Designing a minibinder for Mini-ribonuclease 3

The starting design is an 85-residue minibinder modelled against Mini-ribonuclease 3 from Clostridia. All structures and binding outcomes here are computed predictions, not laboratory measurements.

Target: MERFPEKYGYSLASLSESKVRELPALNLAYIGDTVYDLYIRSFLVKNNMGTVERLHRLASGAVNARAQSKAAQILSPLFTERESEIFRNGKNAKSIPPKNMSREDYSRATGLEAVIGYLYLTGDADRAAELFRIIIDHFFGGD

Starting design: GREEKKEEMRELLKEFRKEADKLLPKLDPESRKEGEKWVKNFEDHEAKVINNDIDEDLLDPKVLKIQIRGLLEILEKMVKKNEQQ

Here is the predicted structure of the unmutated complex.
């Protein structure tokens, strides 16, 4: 019986720091886009924030590029030196923003996603959670 | 106005420094050095925001409160982790 190649396994084991550092900034942002979205939607569901229509609306307000750009501005003074380097590399990566999107918003969003992708791939869930708590407080805080 | 926001942010940073100074000495020497650098880098950044008016969206006491809450929670977690080890 054939088995899946080991590299296709569903283990999401972290990569070494050296392996992740070899990845292009846009590849880090690629996975970071999904991780960011997952954290936001996970928070909304876990806290029973409403019907699926409301959850979609709340998530859209926090995951769009302008929202991510604001989150990046809030978080960037709190980054470690390594995270700041990754953030800059993502911001400075050459890519074409979607039509009708601010280049600055797109660049900041990409930088933040690169940091999130880095933390995910290195398995630093504690640090990711720290950053996401601040993001969530910004978008959904205010008791 | 803008001057009221700057003064509020200066007061928030003073209170932040007081709280950070209670937490940082509780860390082991290596973590303390890292934490002190991190706190200073944050303070320097916010001073530039206040003094240079370089980004109107960041001249916002509500945003600064969120940043301070987050940073203090991180420092408190570091202290708790050190006490458990």
């Amino acid at each position: 019986m054939e088995r899946f190649p080991e590299k296709y396994g569903y283990s999401l084991a972290s990569l070494s720091e050296s392996k992740v550092r070899e990845l292009p900034a846009l590849n880090l942002a690629y996975i970071g886009d999904t991780v960011y979205d997952l954290y936001i939607r996970s928070f909304l569901v876990k806290n029973n924030m409403g019907t699926v229509e409301r959850l979609h609306r709340l998530a859209s307000g926090a995951v769009n590029a302008r929202a991510q750009s604001k989150a990046a501005q809030i978080l960037s003074p709190l980054f470690t030196e390594r995270e700041s380097e990754i953030f800059r590399n993502g911001k400075n990566a050459k890519s074409i923003p979607p039509k009708n999107m601010s280049r600055e918003d797109y660049s900041r969003a990409t930088g933040l996603e690169a940091v999130i992708g880095y933390l995910y791939l290195t398995g630093d869930a504690d640090r990711a959670a720290e950053l996401f708590r601040i993001i969530i407080d910004h978008f959904f805080g205010g008791d | 106005g803008r001057e009221e926001k700057k003064e509020e942010m200066r007061e928030l940073l003073k209170e932040f420094r007081k709280e950070a100074d209670k937490l940082l000495p509780k860390l082991d020497p290596e973590s303390r050095k890292e934490g002190e650098k991190w706190v200073k880098n944050f303070e320097d950044h916010e001073a530039k925001v206040i003094n240079n008016d370089i980004d109107e969206d960041l001249l916002d006491p509500k945003v600064l409160k969120i940043q301070i809450r987050g940073l203090l929670e991180i420092l408190e977690k570091m202290v708790k982790k050190n006490e458990q080890q």

The binder's helix 2 lies along target Pro77, Leu78 and Glu81, and the following loop meets target Lys70 and Gln73. Helix 3 covers target Ile74 and Leu78 and extends across target Glu130, Arg133, Asp137 and His138. Each design makes replacements in the template, the best binder so far, and is compared with it.

1. Problem: Could p.Ile66Phe, p.Glu73Asp and p.Ile74Leu give the binder a tighter hold? Solution: No, the predicted hold is far looser. In the template's helix 3, Ile66 rests against target Asp137 and His138, Glu73 pairs with target Arg133, and Ile74 touches target Glu130. The variant cannot be placed reliably, and the replacements' separate effects are unknown.

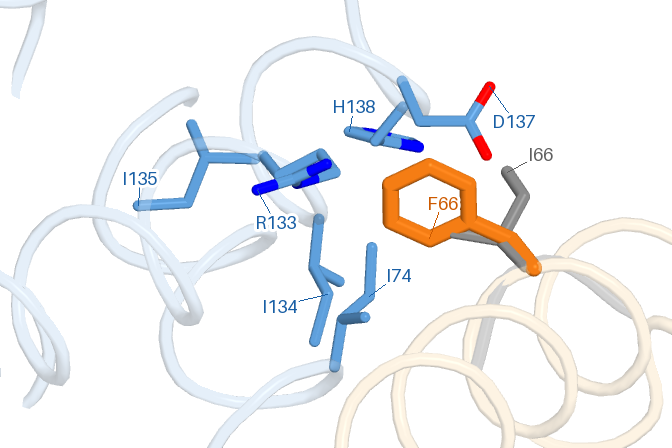
Binder p.Ile66Phe, overlaid on the earlier pose near target Asp137 and His138, with the old side chain gray, the new one orange and target residues blue. These views use one predicted model apiece and draw its polar contacts as dashes; only those that persist from model to model count as bonds in the text.

2. Problem: How does p.Leu71Trp affect the bound state? Solution: It is predicted to be greatly destabilised. Leu71, in the binder's helix 3, makes a hydrophobic contact with target Leu78. Tryptophan leaves the binding position uncertain, perhaps because this spot needs leucine's size and shape.

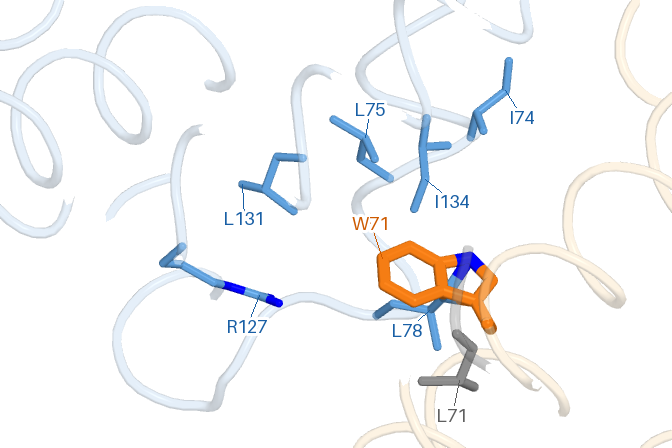
Binder p.Leu71Trp near target Leu75, Leu78 and Leu131.

3. Problem: Is p.Val63Tyr a help, a hindrance or neither for binding? Solution: A predicted help. Valine in the binder's helix 3 touches only target Ile74, whereas tyrosine also reaches target Lys70 and His138. The larger ring probably covers surface that valine leaves open. This design becomes the template.

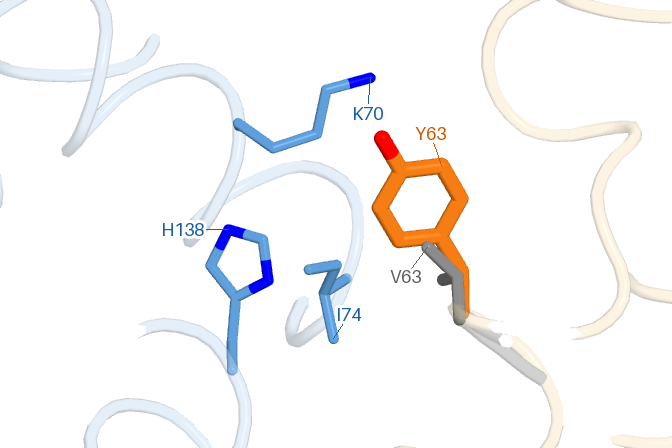
Binder p.Val63Tyr with target Lys70, Ile74 and His138.

4. Problem: Do p.Phe42Tyr, p.Leu71Glu and p.Lys77Arg reduce binding? Solution: Yes, predicted binding falls sharply. The template's Phe42 (helix 2) and Leu71 (helix 3) both touch target Leu78, while its Lys77 (helix 3) forms a salt bridge with target Glu130. No dependable complex emerges. Burying a carboxylate beside leucine could be costly, though that replacement is not tested alone.

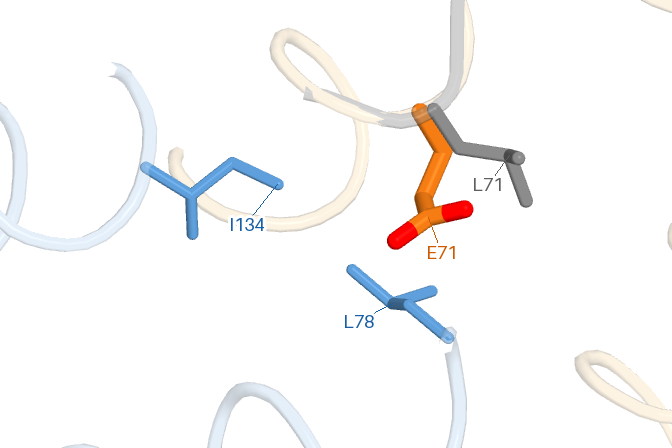
Binder p.Leu71Glu, overlaid on the earlier pose, with target Leu78 and Ile134.

5. Problem: State whether p.Asp55Pro, p.Asp57Ser and p.Ile66Pro together are favourable for binding. Solution: They are predicted to be highly unfavourable. In the template's loop, Asp55 bonds with target Gln73 and Arg108, while Asp57 grazes target Lys70 and Gln73. The variant has no convincing placement. Losing these negative charges may matter, as may putting proline, a helix breaker, into helix 3 at position 66.

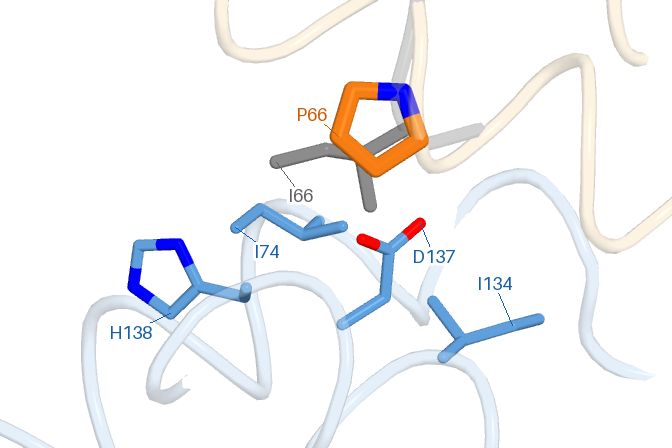
Binder p.Ile66Pro, overlaid on the earlier pose, near target Asp137 and His138.

6. Problem: With p.Gln67Ser, does the binder become less sticky toward the target? Solution: Yes, far less sticky in the model. Gln67, in the binder's helix 3, hydrogen-bonds to the backbone of target Ile74 and lies against that residue and target Leu78. Serine is probably too short to do both jobs, and the docking becomes unreliable.

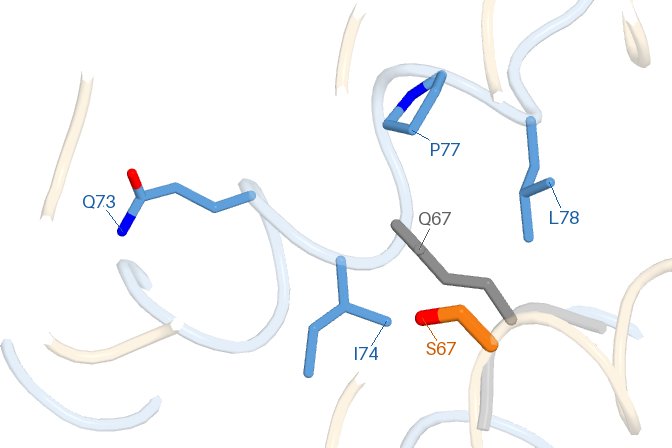
Binder p.Gln67Ser near target Ile74 and Leu78.

7. Problem: Could p.Tyr63Gln, p.Leu71Phe and p.Ile74Val tighten the hold? Solution: No, the computed hold is much looser. These helix 3 replacements remove the ring beside target Lys70, Ile74 and His138, add bulk at target Leu78, and shorten the side chain at target Glu130. Any could explain why no trustworthy arrangement appears.

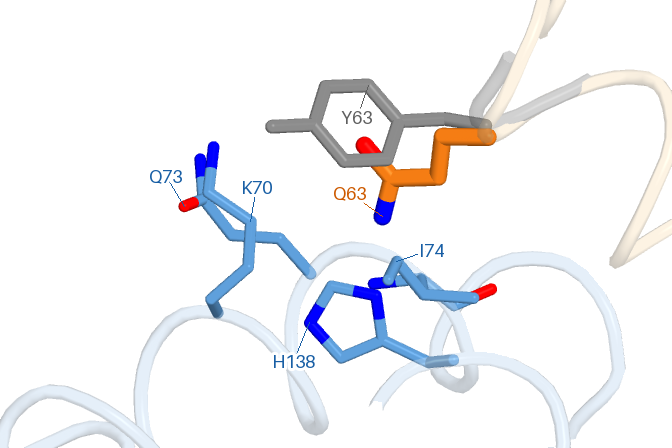
Binder p.Tyr63Gln, overlaid on the earlier pose, near target Lys70, Ile74 and His138.

8. Problem: What do p.Tyr63Gln, p.Ile74Lys and p.Lys77Tyr do to the bound state? Solution: The model strongly destabilises it. The binder's helix 3 again loses its ring at 63, and tyrosine at 77 cannot keep the salt bridge to target Glu130. Lysine at 74 could in principle pair with that glutamate, but the placement is too uncertain to tell.

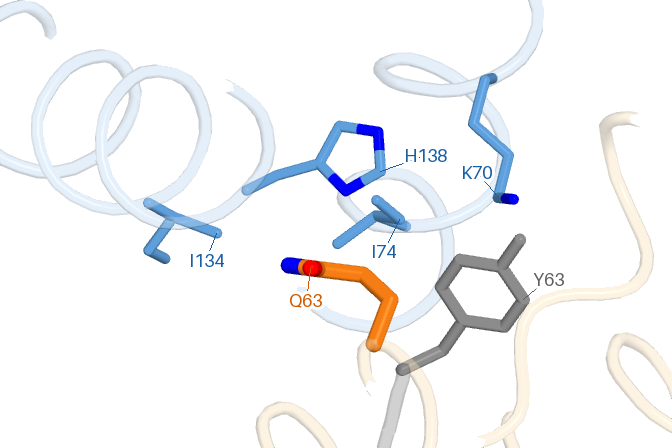
Binder p.Tyr63Gln with target Lys70, Ile74, Ile134 and His138.

9. Problem: What is the verdict on p.Lys37Thr, p.Phe42Trp and p.Ile74Leu for binding? Solution: A large predicted hindrance, with no settled binding position. In the binder's helix 2, threonine cannot reproduce the salt bridge from Lys37 to target Glu81, and tryptophan may crowd target Leu78. Leucine in helix 3 changes the branching beside target Glu130. The effects cannot be separated.

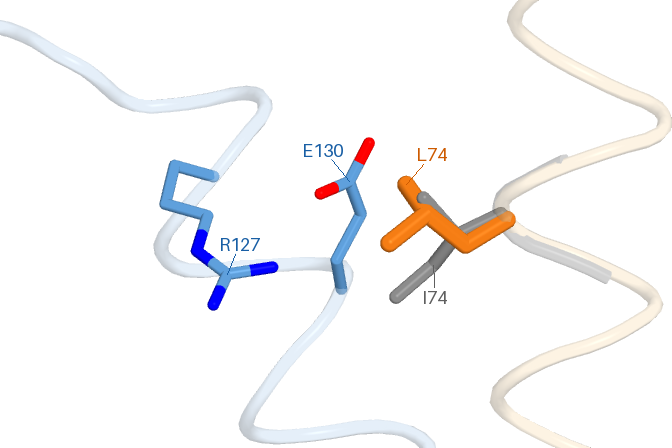
Binder p.Ile74Leu, overlaid on the earlier pose, with target Arg127 and Glu130.

10. Problem: Does p.Ile66Phe alone reduce binding? Solution: Yes, predicted binding drops steeply. The binder's Ile66 fits against target Asp137 and His138, and phenylalanine yields no credible complex. This helix 3 site seems particular about shape, so the same replacement may have been enough to undermine design 1.

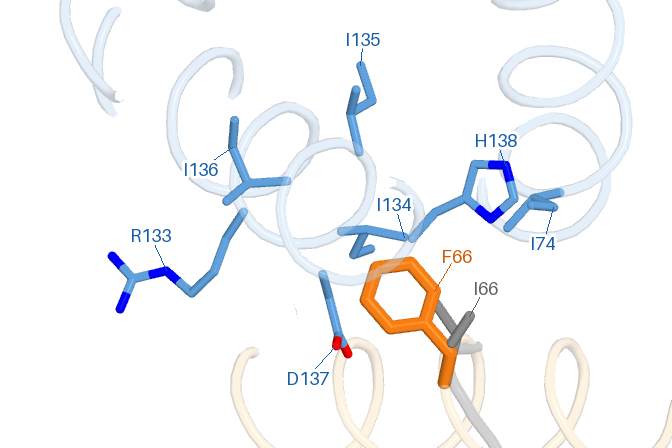
Binder p.Ile66Phe near target Ile134, Asp137 and His138.

11. Problem: Is p.Asn41Lys favourable or unfavourable for binding? Solution: Favourable, by prediction. Asn41, in the binder's helix 2, has no lasting target contact. Lysine hydrogen-bonds to the backbone of target Phe79 and to target Ser84, probably thanks to its longer reach. Binder Asp57 also gains bonds to target Lys70 and Gln73, while binder Glu73 fits less closely against target Arg133. This design becomes the template.

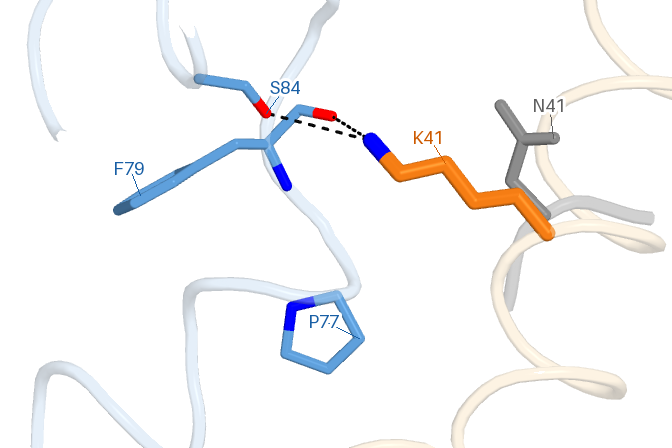
Binder p.Asn41Lys with target Pro77, Phe79 and Ser84.

12. Problem: Does p.Lys37Ala make the binder less sticky? Solution: No, it is expected to be about equally sticky. In this template, Lys37 of helix 2 only brushes target Glu81, and alanine makes no consistent contact. There seems to be little to lose here. The template keeps lysine.

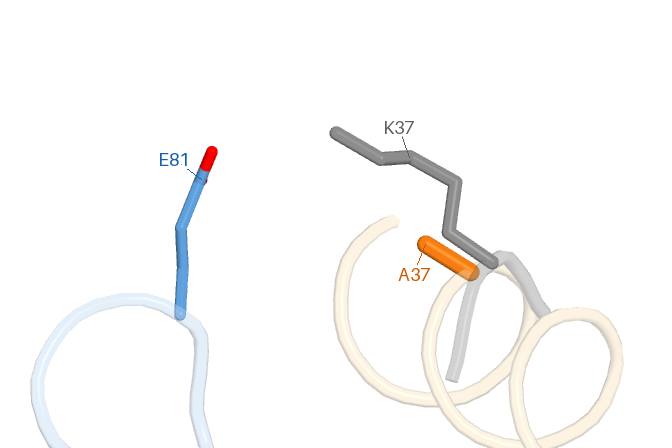
Binder p.Lys37Ala with target Glu81.

13. Problem: Could p.Leu58Met strengthen the hold on the target? Solution: Yes, a tighter hold is predicted. Leucine in the binder's loop lies against target Lys70 and Gln73. Methionine keeps these contacts and adds target Ile74, plausibly because its flexible chain extends farther. Binder Glu73 settles back against target Arg133, and binder Asp55 loses its hydrogen bond to target Gln73. This design becomes the template.

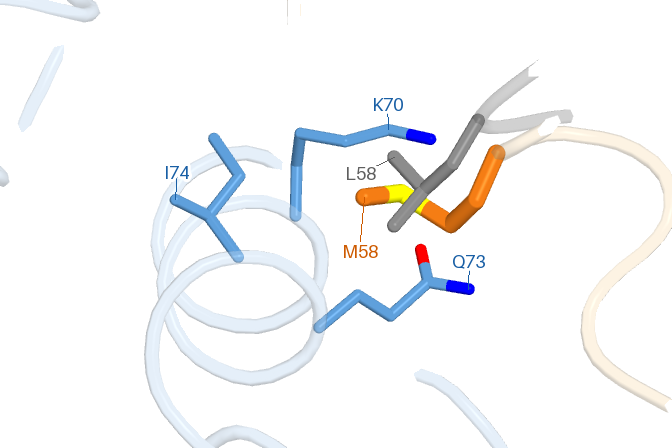
Binder p.Leu58Met with target Lys70, Gln73 and Ile74.

14. Problem: What impact does p.His45Tyr have on the bound state? Solution: The modelled bound state is destabilised. His45, in the binder's helix 2, rests on target Pro77, but tyrosine here finds no stable contact. Binder Phe42 and Lys48 meet that proline instead, while binder Ile54 touches target Gln73 and Asp57 loses its hydrogen bond to it. This suggests that the interface shifts in this template.

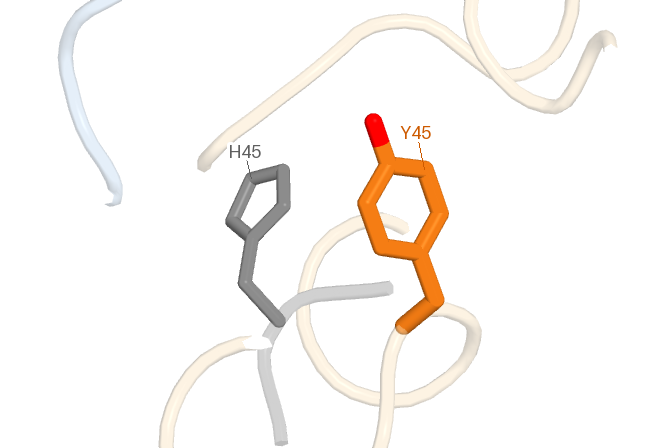
Binder p.His45Tyr, with the old binder overlaid on the new pose and no target residue near enough to draw.

15. Problem: Do p.Ile66Leu, p.Gln67Asn and p.Ile74Lys help or hinder binding? Solution: They are a major hindrance in the prediction. In the binder's helix 3, Leu66 keeps target His138 but loses Asp137. Asn67 retains the backbone hydrogen bond to target Ile74, but its side chain now leans on target Leu78. Lys74 adds a salt bridge to target Glu130. Elsewhere, binder helix 2 gains contacts, but Lys41 loses its bond to target Phe79. These mixed changes do not readily explain so large a decline.

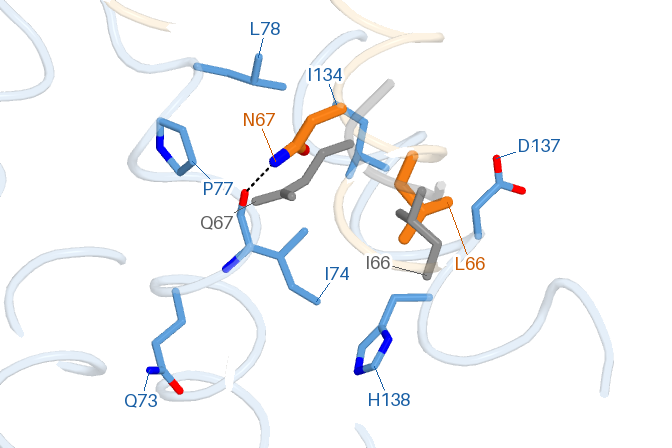
Binder p.Gln67Asn and p.Ile66Leu near target Ile74, Leu78, Asp137 and His138.

16. Problem: Does p.Asn51Ala reduce binding? Solution: No, predicted binding holds about level. Neither side chain at this helix 2 position keeps contact with the target, which probably explains the tolerance, although binder Glu73 loosens against target Arg133. The template keeps asparagine.

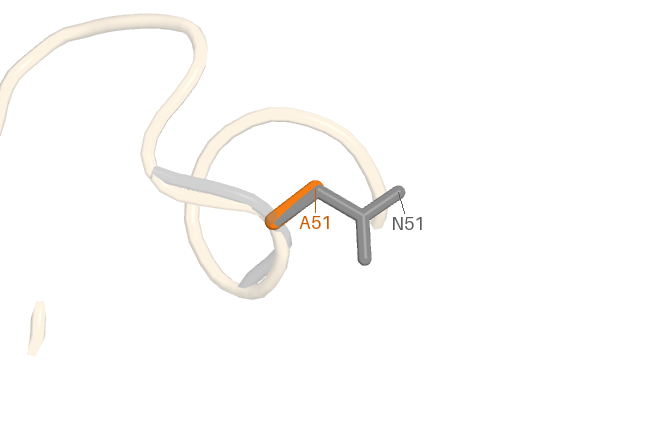
Binder p.Asn51Ala, with no target residue near enough to draw.

17. Problem: State whether p.Ile66Ala, p.Gln67Lys and p.Arg69Phe together favour binding. Solution: They are computed to be very unfavourable, and the binder's position is unresolved. In helix 3, alanine offers less surface to target Asp137 and His138, lysine replaces the amide bonded to target Ile74, and phenylalanine cannot form arginine's salt bridge with target Asp137. Each could contribute.

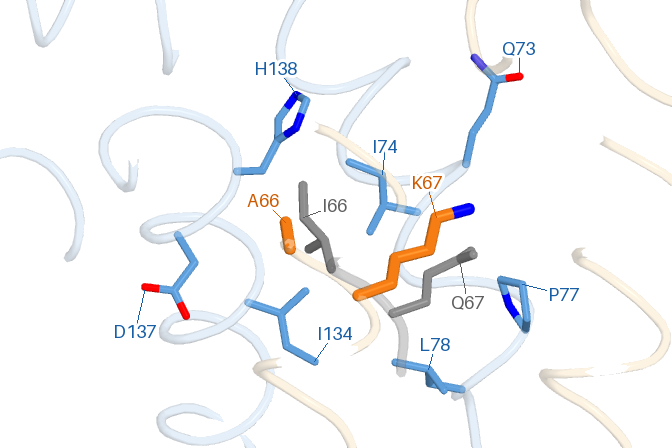
Binder p.Gln67Lys and p.Ile66Ala near target Ile74, Leu78, Asp137 and His138.

18. Problem: Is the p.Asp57Tyr variant less sticky toward the target? Solution: Yes, it is predicted to be less sticky. Asp57, in the binder's loop, forms a salt bridge with target Lys70 and a hydrogen bond with target Gln73. Tyrosine hydrogen-bonds to target Gln73 and Arg108 but gives up the salt bridge. Binder Asp55 also loses its ion pair with target Arg108, and binder Trp38 and Met58 lose some packing. The new bonding apparently cannot offset these losses.

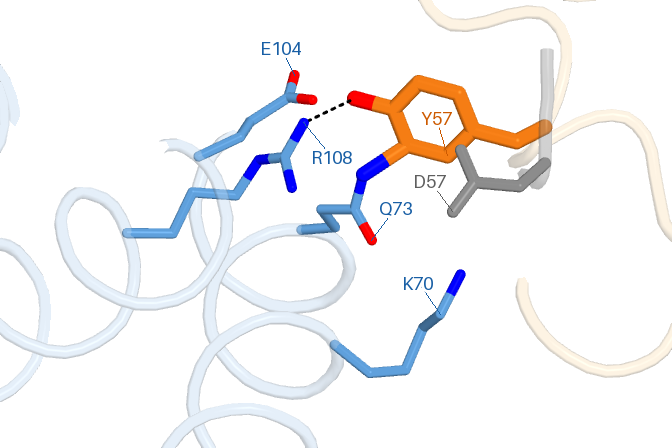
Binder p.Asp57Tyr with target Lys70, Gln73 and Arg108.

19. Problem: Could p.Trp38Arg, p.His45Tyr and p.Glu73Ala give a tighter hold? Solution: Yes, the predicted hold tightens. In the binder's helix 2, Arg38 gives up tryptophan's contacts with target Leu78 and approaches the like-charged target Arg127, while Tyr45 keeps contact with target Pro77. In helix 3, Ala73 touches target Arg133 without the former salt bridge. Binder Lys37 regains its salt bridge to target Glu81, and binder Lys41 and Gln67 gain packing against target Pro77 and Leu78, respectively. However, binder Asp55, Met58 and Tyr63 lose touch with target Arg108, Lys70 and His138, respectively. The contacts do not clearly explain the gain, and no single replacement can be credited. Since p.His45Tyr alone lowers predicted binding, context evidently matters. All three replacements are kept.

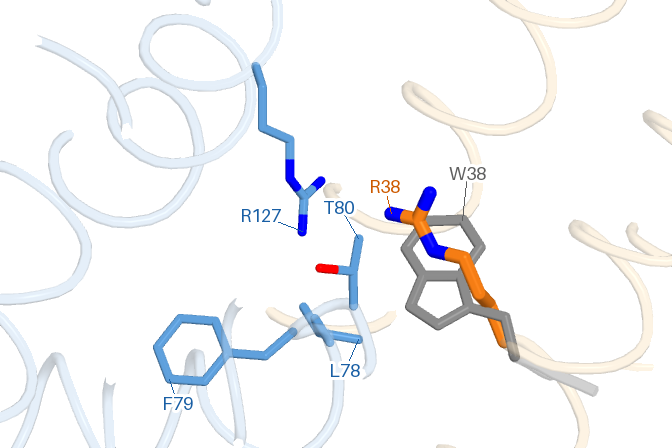
Binder p.Trp38Arg with target Leu78, Phe79, Thr80 and Arg127.

Design 19 is the best overall, with a confidently modelled interface and far better predicted binding than the start. It carries p.Trp38Arg, p.Asn41Lys, p.His45Tyr, p.Leu58Met, p.Val63Tyr and p.Glu73Ala.

Final design: GREEKKEEMRELLKEFRKEADKLLPKLDPESRKEGEKRVKKFEDYEAKVINNDIDEDMLDPKYLKIQIRGLLAILEKMVKKNEQQ

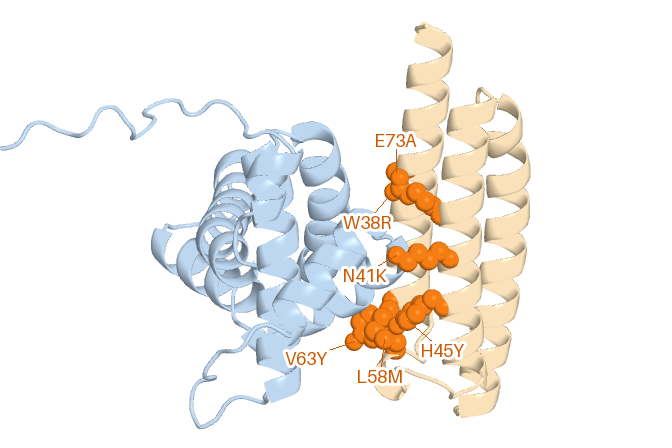
The final complex, with the target pale blue, the binder pale orange and side chains that differ from the start as orange spheres.

The predictions favour close cover of the target's Ile74, Pro77 and Leu78. Single replacements support tyrosine at binder position 63 and methionine at 58, both against target Ile74, and lysine at 41, reaching target Ser84 and the Phe79 backbone. They also favour keeping Ile66 beside target Asp137 and His138, Gln67 for its backbone hydrogen bond, Leu71 against target Leu78, and the negative Asp57 beside target Lys70.

The final binder also retains Phe42 against target Leu78, Ile74 against target Glu130, and the positive Arg69 and Lys77 facing target Asp137 and Asp126/Glu130, though none is tested alone. Binder positions 37 and 51 tolerate alanine. The predictions argue against large rings at binder positions 57, 66 and 71, a short side chain at 67, and tyrosine at 45 without its accompanying replacements.